Design review: a helical minibinder for a Bursaphelenchus EB domain-containing protein

A phenylalanine on a loop between two strands marks this site on the EB domain-containing protein from Bursaphelenchus, with other aromatic residues and a stretch of open backbone nearby. The starting design, an 86-residue minibinder, met this surface mainly through its first and fourth helices.

Target sequence: MQKLLLLYSAFLCRVWSVWYINQPVQTIIKENCLYECDTTIDCPNGLSCFQASQNSKGCCLNILKPNQTGCFLDEQCTRACSTSYCKKNDDTIGRCACRPGFNFLFGKCWKDCPYFASRKVQMDAVDEDETQCLLNSNDLDFELIGSNRWRRSLEYC

Starting design: NPAVEKLKEFLKKFLLFAQKVHQQNEDFDEVLPPELMEAFGKKHGASGETVEAMLEFRDAARDGDLEKIVEKLMESVRLYRESLEQ

Structure prediction before any mutation:
Amino acid sequence: MQKLLLLYSAFLCRVWSVWYINQPVQTIIKENCLYECDTTIDCPNGLSCFQASQNSKGCCLNILKPNQTGCFLDEQCTRACSTSYCKKNDDTIGRCACRPGFNFLFGKCWKDCPYFASRKVQMDAVDEDETQCLLNSNDLDFELIGSNRWRRSLEYC
Amino acid sequence: NPAVEKLKEFLKKFLLFAQKVHQQNEDFDEVLPPELMEAFGKKHGASGETVEAMLEFRDAARDGDLEKIVEKLMESVRLYRESLEQ
Repeated sequence: MQKLLLLYSAFLCRVWSVWYINQPVQTIIKENCLYECDTTIDCPNGLSCFQASQNSKGCCLNILKPNQTGCFLDEQCTRACSTSYCKKNDDTIGRCACRPGFNFLFGKCWKDCPYFASRKVQMDAVDEDETQCLLNSNDLDFELIGSNRWRRSLEYC
Repeated sequence: NPAVEKLKEFLKKFLLFAQKVHQQNEDFDEVLPPELMEAFGKKHGASGETVEAMLEFRDAARDGDLEKIVEKLMESVRLYRESLEQ
């Protein structure tokens, strides 16, 4: 254990951590792929083909909505929601999260919260830029919501 | 009308709970199954047409389609009010 600490002090843990985080997508697919594919037609129902490059075998993986766990690739998130990404906290498997500046609501990412919701940091968020639109029960007035006024300022995935 | 207000309150509570299901990444169909809408309708004398609109509201909440959520919420209330006036 002390010899391992000396090796880390000689090479800095940051360098090792950066190398691990930046492993090639093709290596991740090779180590974690149950079903290889050329196109989505090759995949079982409910899975899609994700390729690291145009000339490599792909992997059958699921498309994941915002807040769902189990992503290896940003593309698993962006196919459902273009303003999301695979947030990995030093793990090879991540969670689809809304990009900073977008807010989670009902499985989607919103640029601005509707007036009947408030921007809040997400429950169990890793950092402060993971925000959500939290519905305010006192602002859920069916007649006001039905007026369409809130739709004009909203952009979502 | 007190019966209509009960439906509005039920749908509001459903929507708030549906948000929690999405926040917690739970299986929507296991936590908020269609039978909840059917049970409300049976208990409170809602027409089949009203229950169908309520089911579409549930499905919109599952899918995160906020515009459809509002549309089907309003449709459910309207249909229920009309059914009670007959």

All structures and effects on binding described here were computed predictions, not measurements. Each variant was made from, and compared with, the best design up to that point, called the working design. Mutations always refer to the binder.

1. With N25G+L66R swapped in, the binder was predicted to end up much weaker. Binder Asn25 had hydrogen-bonded to the backbone of target Asn67, while binder Leu66 had nestled among target Phe106, Trp110, Phe116 and Trp150. Removing a polar side chain and putting a charge in that aromatic pocket could both have hurt, but the variant could not be placed reliably.

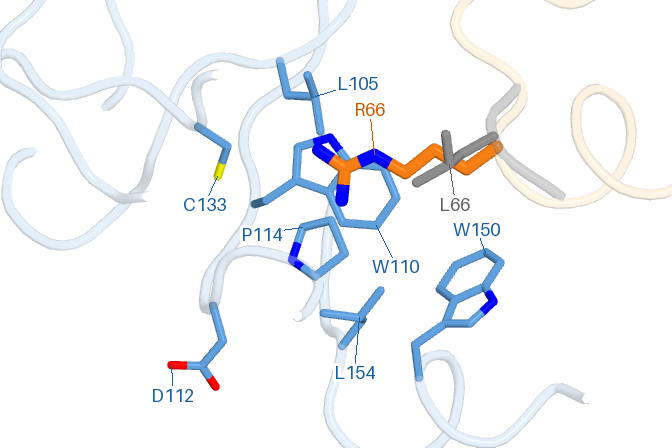
L66R, laid onto the earlier pose near target Trp110 and Trp150, with the old side chain gray, the new one orange and target residues blue. Throughout, dashed lines are the polar contacts of just the one model drawn; the text counts only contacts that most of the models share.

2. As a result of D65H+L66A, predicted affinity decreased sharply. The binder's loop residue 65 had only grazed target Lys108, so little was lost there directly. Alanine at 66 reached just Trp110, probably leaving the pocket underfilled, and binder Asn25 also lost its hydrogen bond.

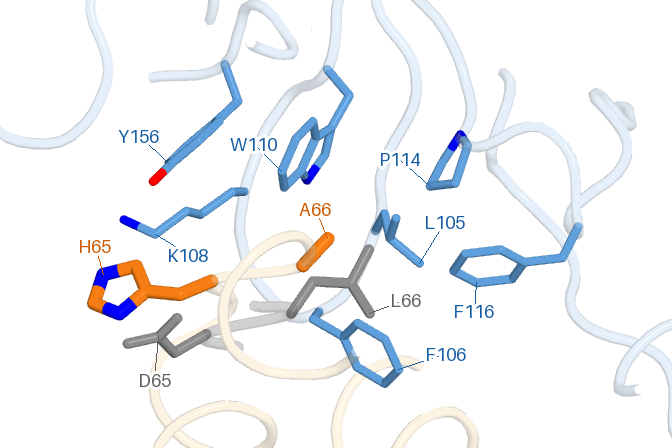
D65H and L66A beside target Phe106, Lys108 and Trp110.

3. Following Q23M+L66Y, the binder was expected to bind much more weakly. Methionine at 23 leaned on target Phe104 but gave up glutamine's hydrogen bond to target Gln132. Tyrosine at 66 kept its other aromatic neighbours but missed target Phe106. Either loss could have contributed.

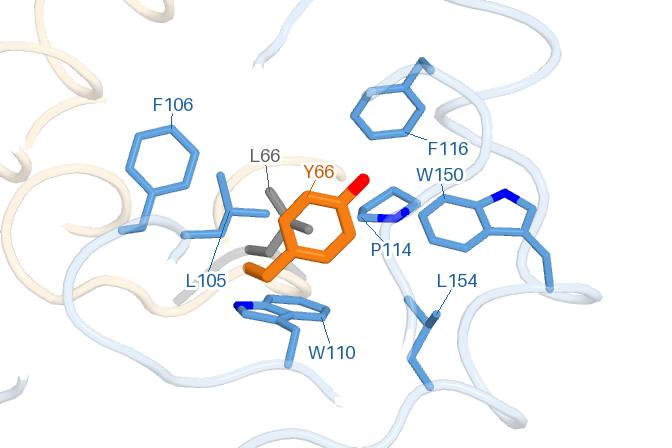
L66Y among target Phe106, Trp110, Phe116 and Trp150.

4. Swapping in L16A+A61F gave a far weaker binder in the prediction. Leu16, on the binder's first helix, had covered target Leu135, Ser137 and Leu140, and alanine held none of them. Residue 61, on the third helix, only brushed target Phe106 before and after. The binder shifted, plausibly for want of the leucine's hydrophobic support.

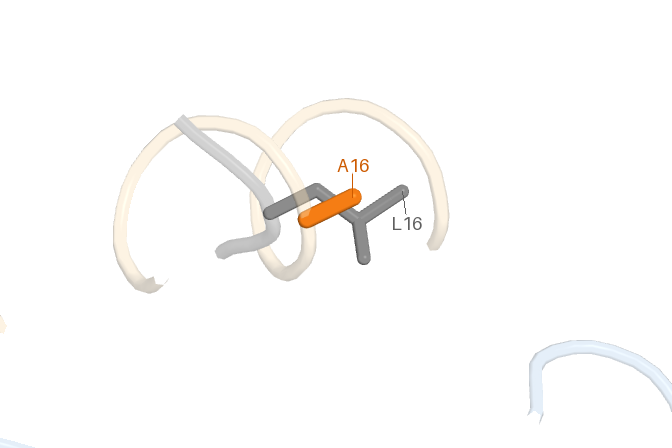
L16A, with the old binder laid onto the new pose and no target residue near enough to draw.

5. With E67D+L73E, predicted affinity held about level. On the binder's fourth helix, Asp67 formed a salt bridge with target Arg151, and Glu73 still rested against target Phe142. The new ion pair may have offset packing lost elsewhere. The working design stayed unchanged.

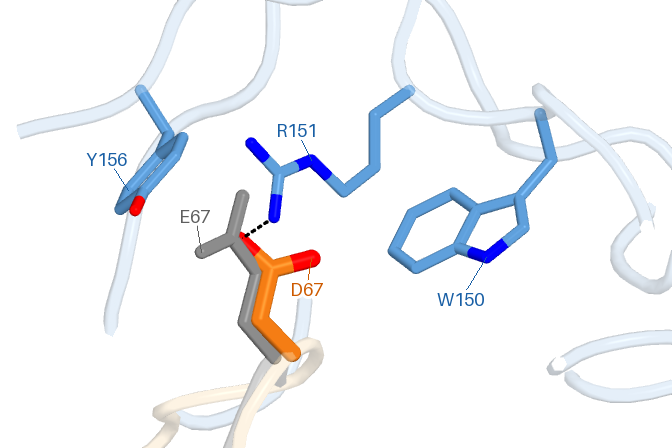
E67D near target Trp150 and Arg151.

6. Following F17K+H22F, the binder was predicted to bind more strongly. Binder residue 17 had no lasting target contact in either form. Phe22, at the end of the first helix, kept histidine's backbone hydrogen bond to target Asn67 and its packing against Phe104 and Phe106, and also reached Gly107. A less polar ring probably suited this aromatic patch, although an indirect effect of Lys17 remained possible. Both mutations entered the working design.

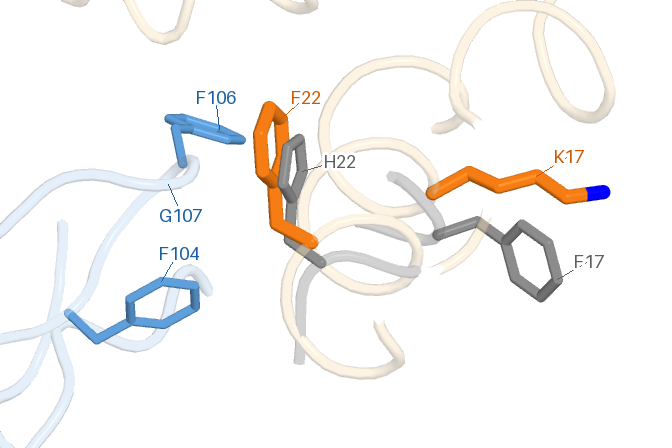
F17K and H22F, shown with target Phe104, Phe106 and Gly107.

7. Swapping in Q19F+L66Y left the binder much weaker by prediction. Gln19, on the binder's first helix, had hydrogen-bonded to the backbone of target Leu135, which a phenylalanine side chain cannot do. Tyr66 lost target Phe106, Pro114 and Phe116 and touched Tyr156 instead, suggesting that the ring sat differently from leucine in the pocket.

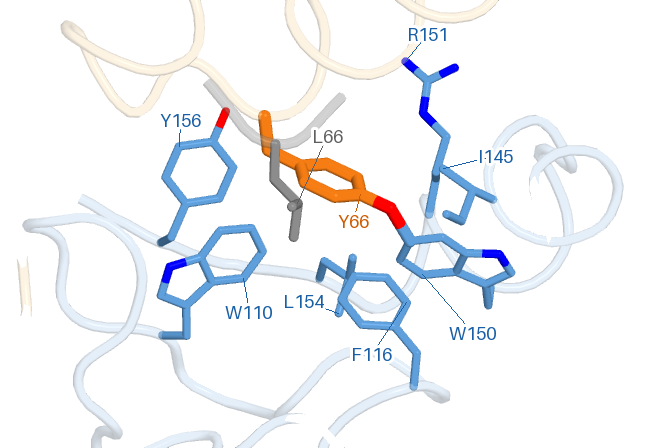
L66Y near target Trp110, Trp150 and Tyr156.

8. As a result of L66F+I69K, computed affinity decreased. Binder Phe66 gained target Arg151 and Tyr156 but let go of Phe106 and Pro114. One turn along the helix, lysine scarcely reached Phe106, where isoleucine had packed, and binder Leu15 lost that ring too. Uncovering Phe106 was a plausible cause.

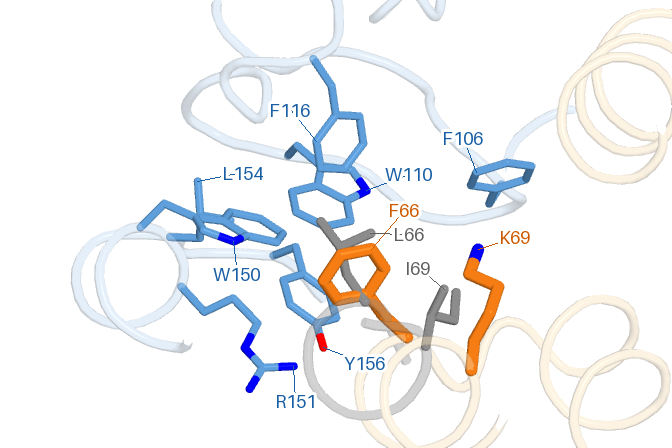
L66F and I69K with target Phe106, Trp110 and Trp150.

9. Following Q19I+F22E, modelled binding was far weaker. Isoleucine could not supply binder Gln19's hydrogen bond, and glutamate put a charge where a ring had met target Phe104 and Phe106. No dependable pose emerged, so these explanations rested on chemistry alone.

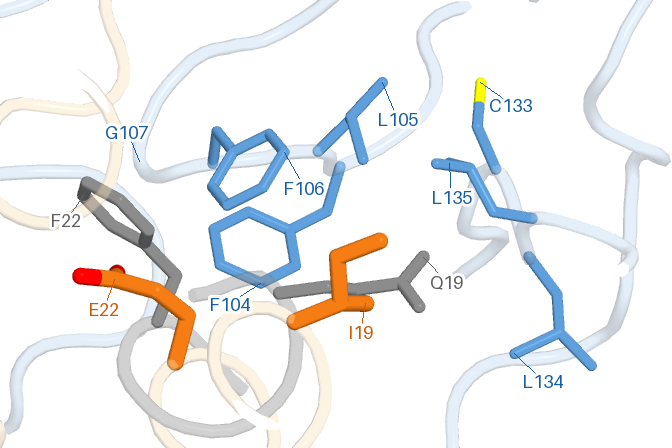
Q19I and F22E near target Phe104, Phe106 and Leu135.

10. With Q23R+N25Q swapped in, the binder ended up weaker in the model. Both binder residues kept their hydrogen bonds to target Asn67. Arg23, however, lay against target Leu134 and no longer bonded to Gln132, suggesting that the added packing did not replace the polar pairing.

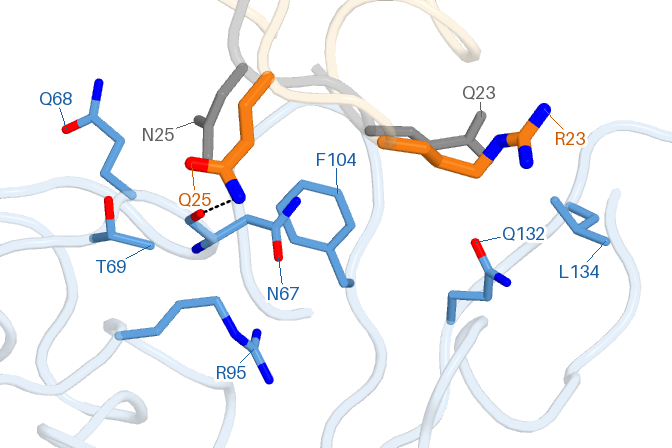
Q23R and N25Q beside target Asn67, Gln132 and Leu134.

11. As a result of F22L+L66R, predicted affinity fell steeply. The binder moved, and neither new side chain kept a stable hold on the target. Leucine lacked the flat face that binder Phe22 had offered target Phe104 and Phe106, while arginine again brought charge to the aromatic pocket. Their separate costs could not be told apart.

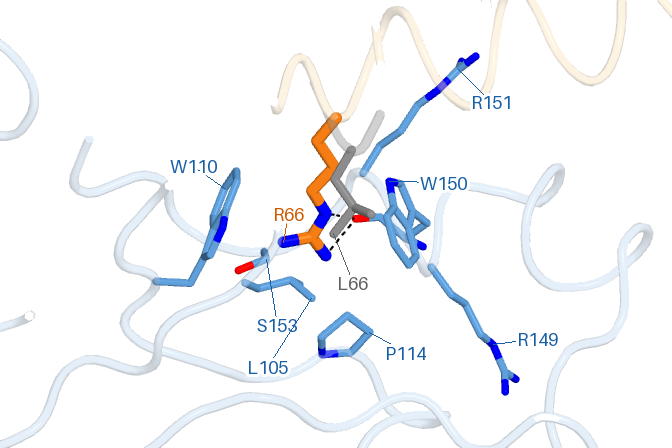
L66R shown with target Trp110, Pro114 and Trp150.

12. Following Q23K+V70A, the binder was expected to bind more weakly. Binder Lys23 kept the backbone hydrogen bond to target Asn67 but, like methionine and arginine, lost the one to Gln132. Ala70, on the fourth helix, still touched target Ile145 and Trp150, though with less hydrophobic surface than valine.

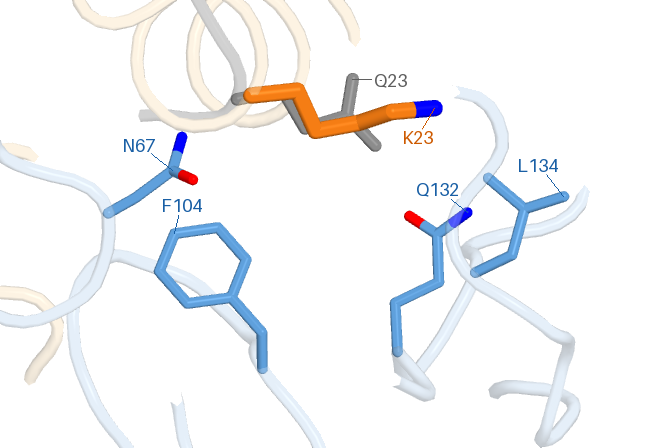
Q23K near target Asn67 and Gln132.

13. Swapping in L73Y+M74L produced a stronger predicted binder. Both fourth-helix residues stayed against target Phe142. Tyr73 added a hydrogen bond to target Asp141, and Leu74 traded Gly146 for Glu143. Binder Lys8 also formed a salt bridge with Asp141, although binder Glu5 came close to that like charge. Tyrosine seemed well matched to a loop with an acid beside a ring, but its share was not isolated. Both mutations were carried forward.

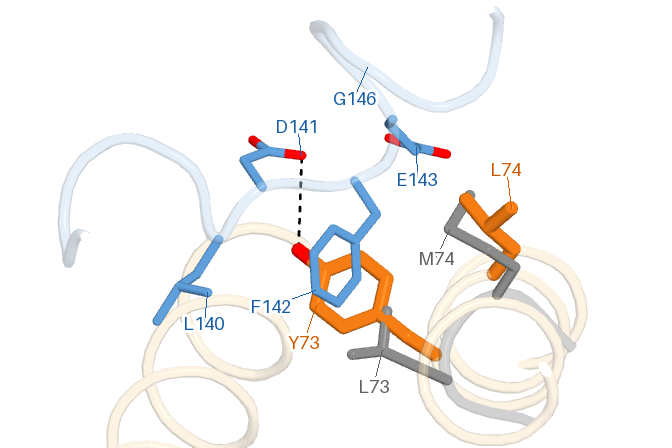
L73Y and M74L against target Asp141, Phe142 and Glu143.

14. As a result of F22H+Y73L, which restored two starting residues, computed affinity dropped substantially. Binder His22 retained only target Phe106, losing Phe104, Gly107 and the bond to Asn67. Binder Leu73 kept target Phe142 but lost Asp141, and the Lys8 salt bridge went as well. This supported the two aromatic residues as a pair without ranking them.

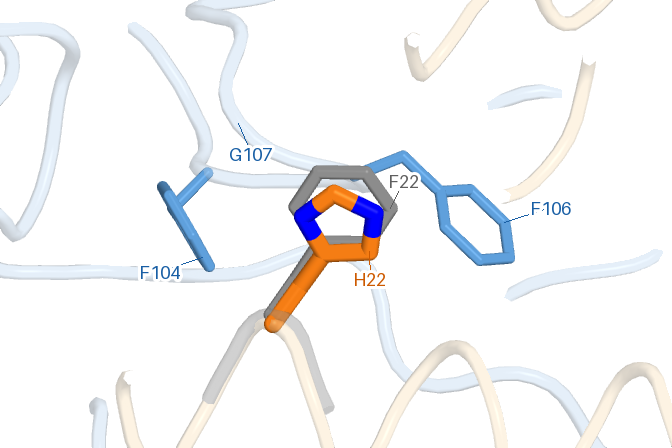
F22H beside target Phe104, Phe106 and Gly107.

15. Following L15N+L66H, the binder was predicted to bind far more weakly. Binder Leu15 had spanned target Phe106 and Phe142, and Leu66 had filled the pocket by Trp110. Neither polar replacement held a contact, and the binder took a different pose, probably because it had lost hydrophobic support on both helices.

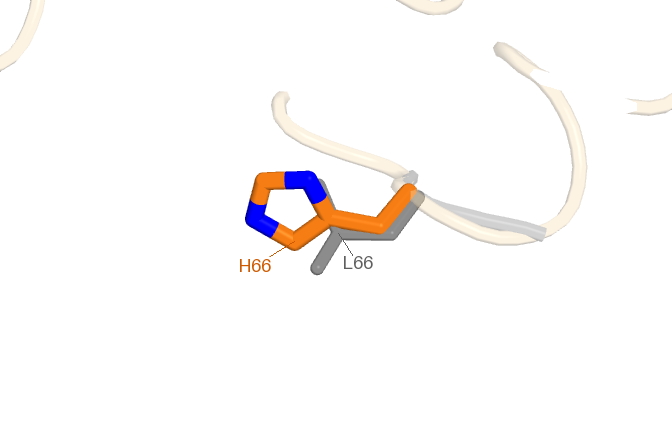
L66H, with the old binder laid onto the new pose and no target residue near enough to draw.

The best design overall was variant 13, carrying F17K+H22F+L73Y+M74L. It was predicted to bind far more strongly than the starting design, with a confidently modelled interface.

Final design: NPAVEKLKEFLKKFLLKAQKVFQQNEDFDEVLPPELMEAFGKKHGASGETVEAMLEFRDAARDGDLEKIVEKYLESVRLYRESLEQ

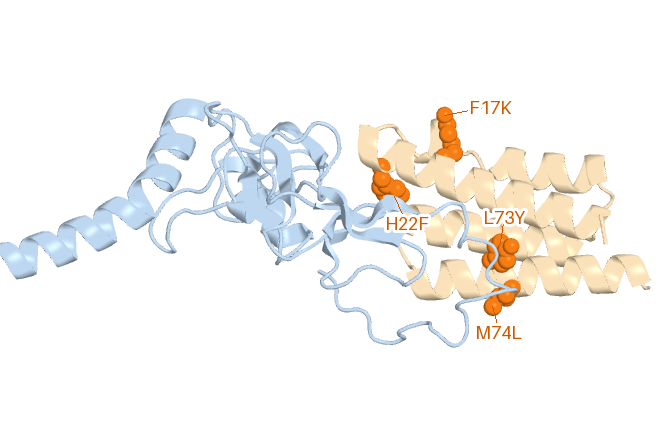
The final complex, with the target pale blue, the binder pale orange and side chains that differ from the start as orange spheres.

Because mutations came in pairs, the preferences at single positions remained inferences. The predictions favored nonpolar cover around target Phe106, supplied by binder Leu15, Phe22, Leu66 and Ile69. Leucine suited position 66, in the pocket by target Trp110 and Trp150: every variant with a smaller, aromatic or charged residue there fared worse. Phenylalanine was preferred at 22, and leucine at 16 over target Leu135 and Leu140.

On the polar side, the predictions favored binder Gln19 bonding to the backbone of target Leu135, Gln23 pairing with target Gln132, and Asn25 bonding to the backbone of target Asn67. At the target's Asp141–Phe142–Glu143 loop, they favored binder Tyr73 and Leu74, with Lys8 and Arg81 providing salt bridges. They argued against trading those glutamines for hydrophobic or basic side chains, shrinking the interface leucines, or placing charge against Phe106 and its neighbouring pocket.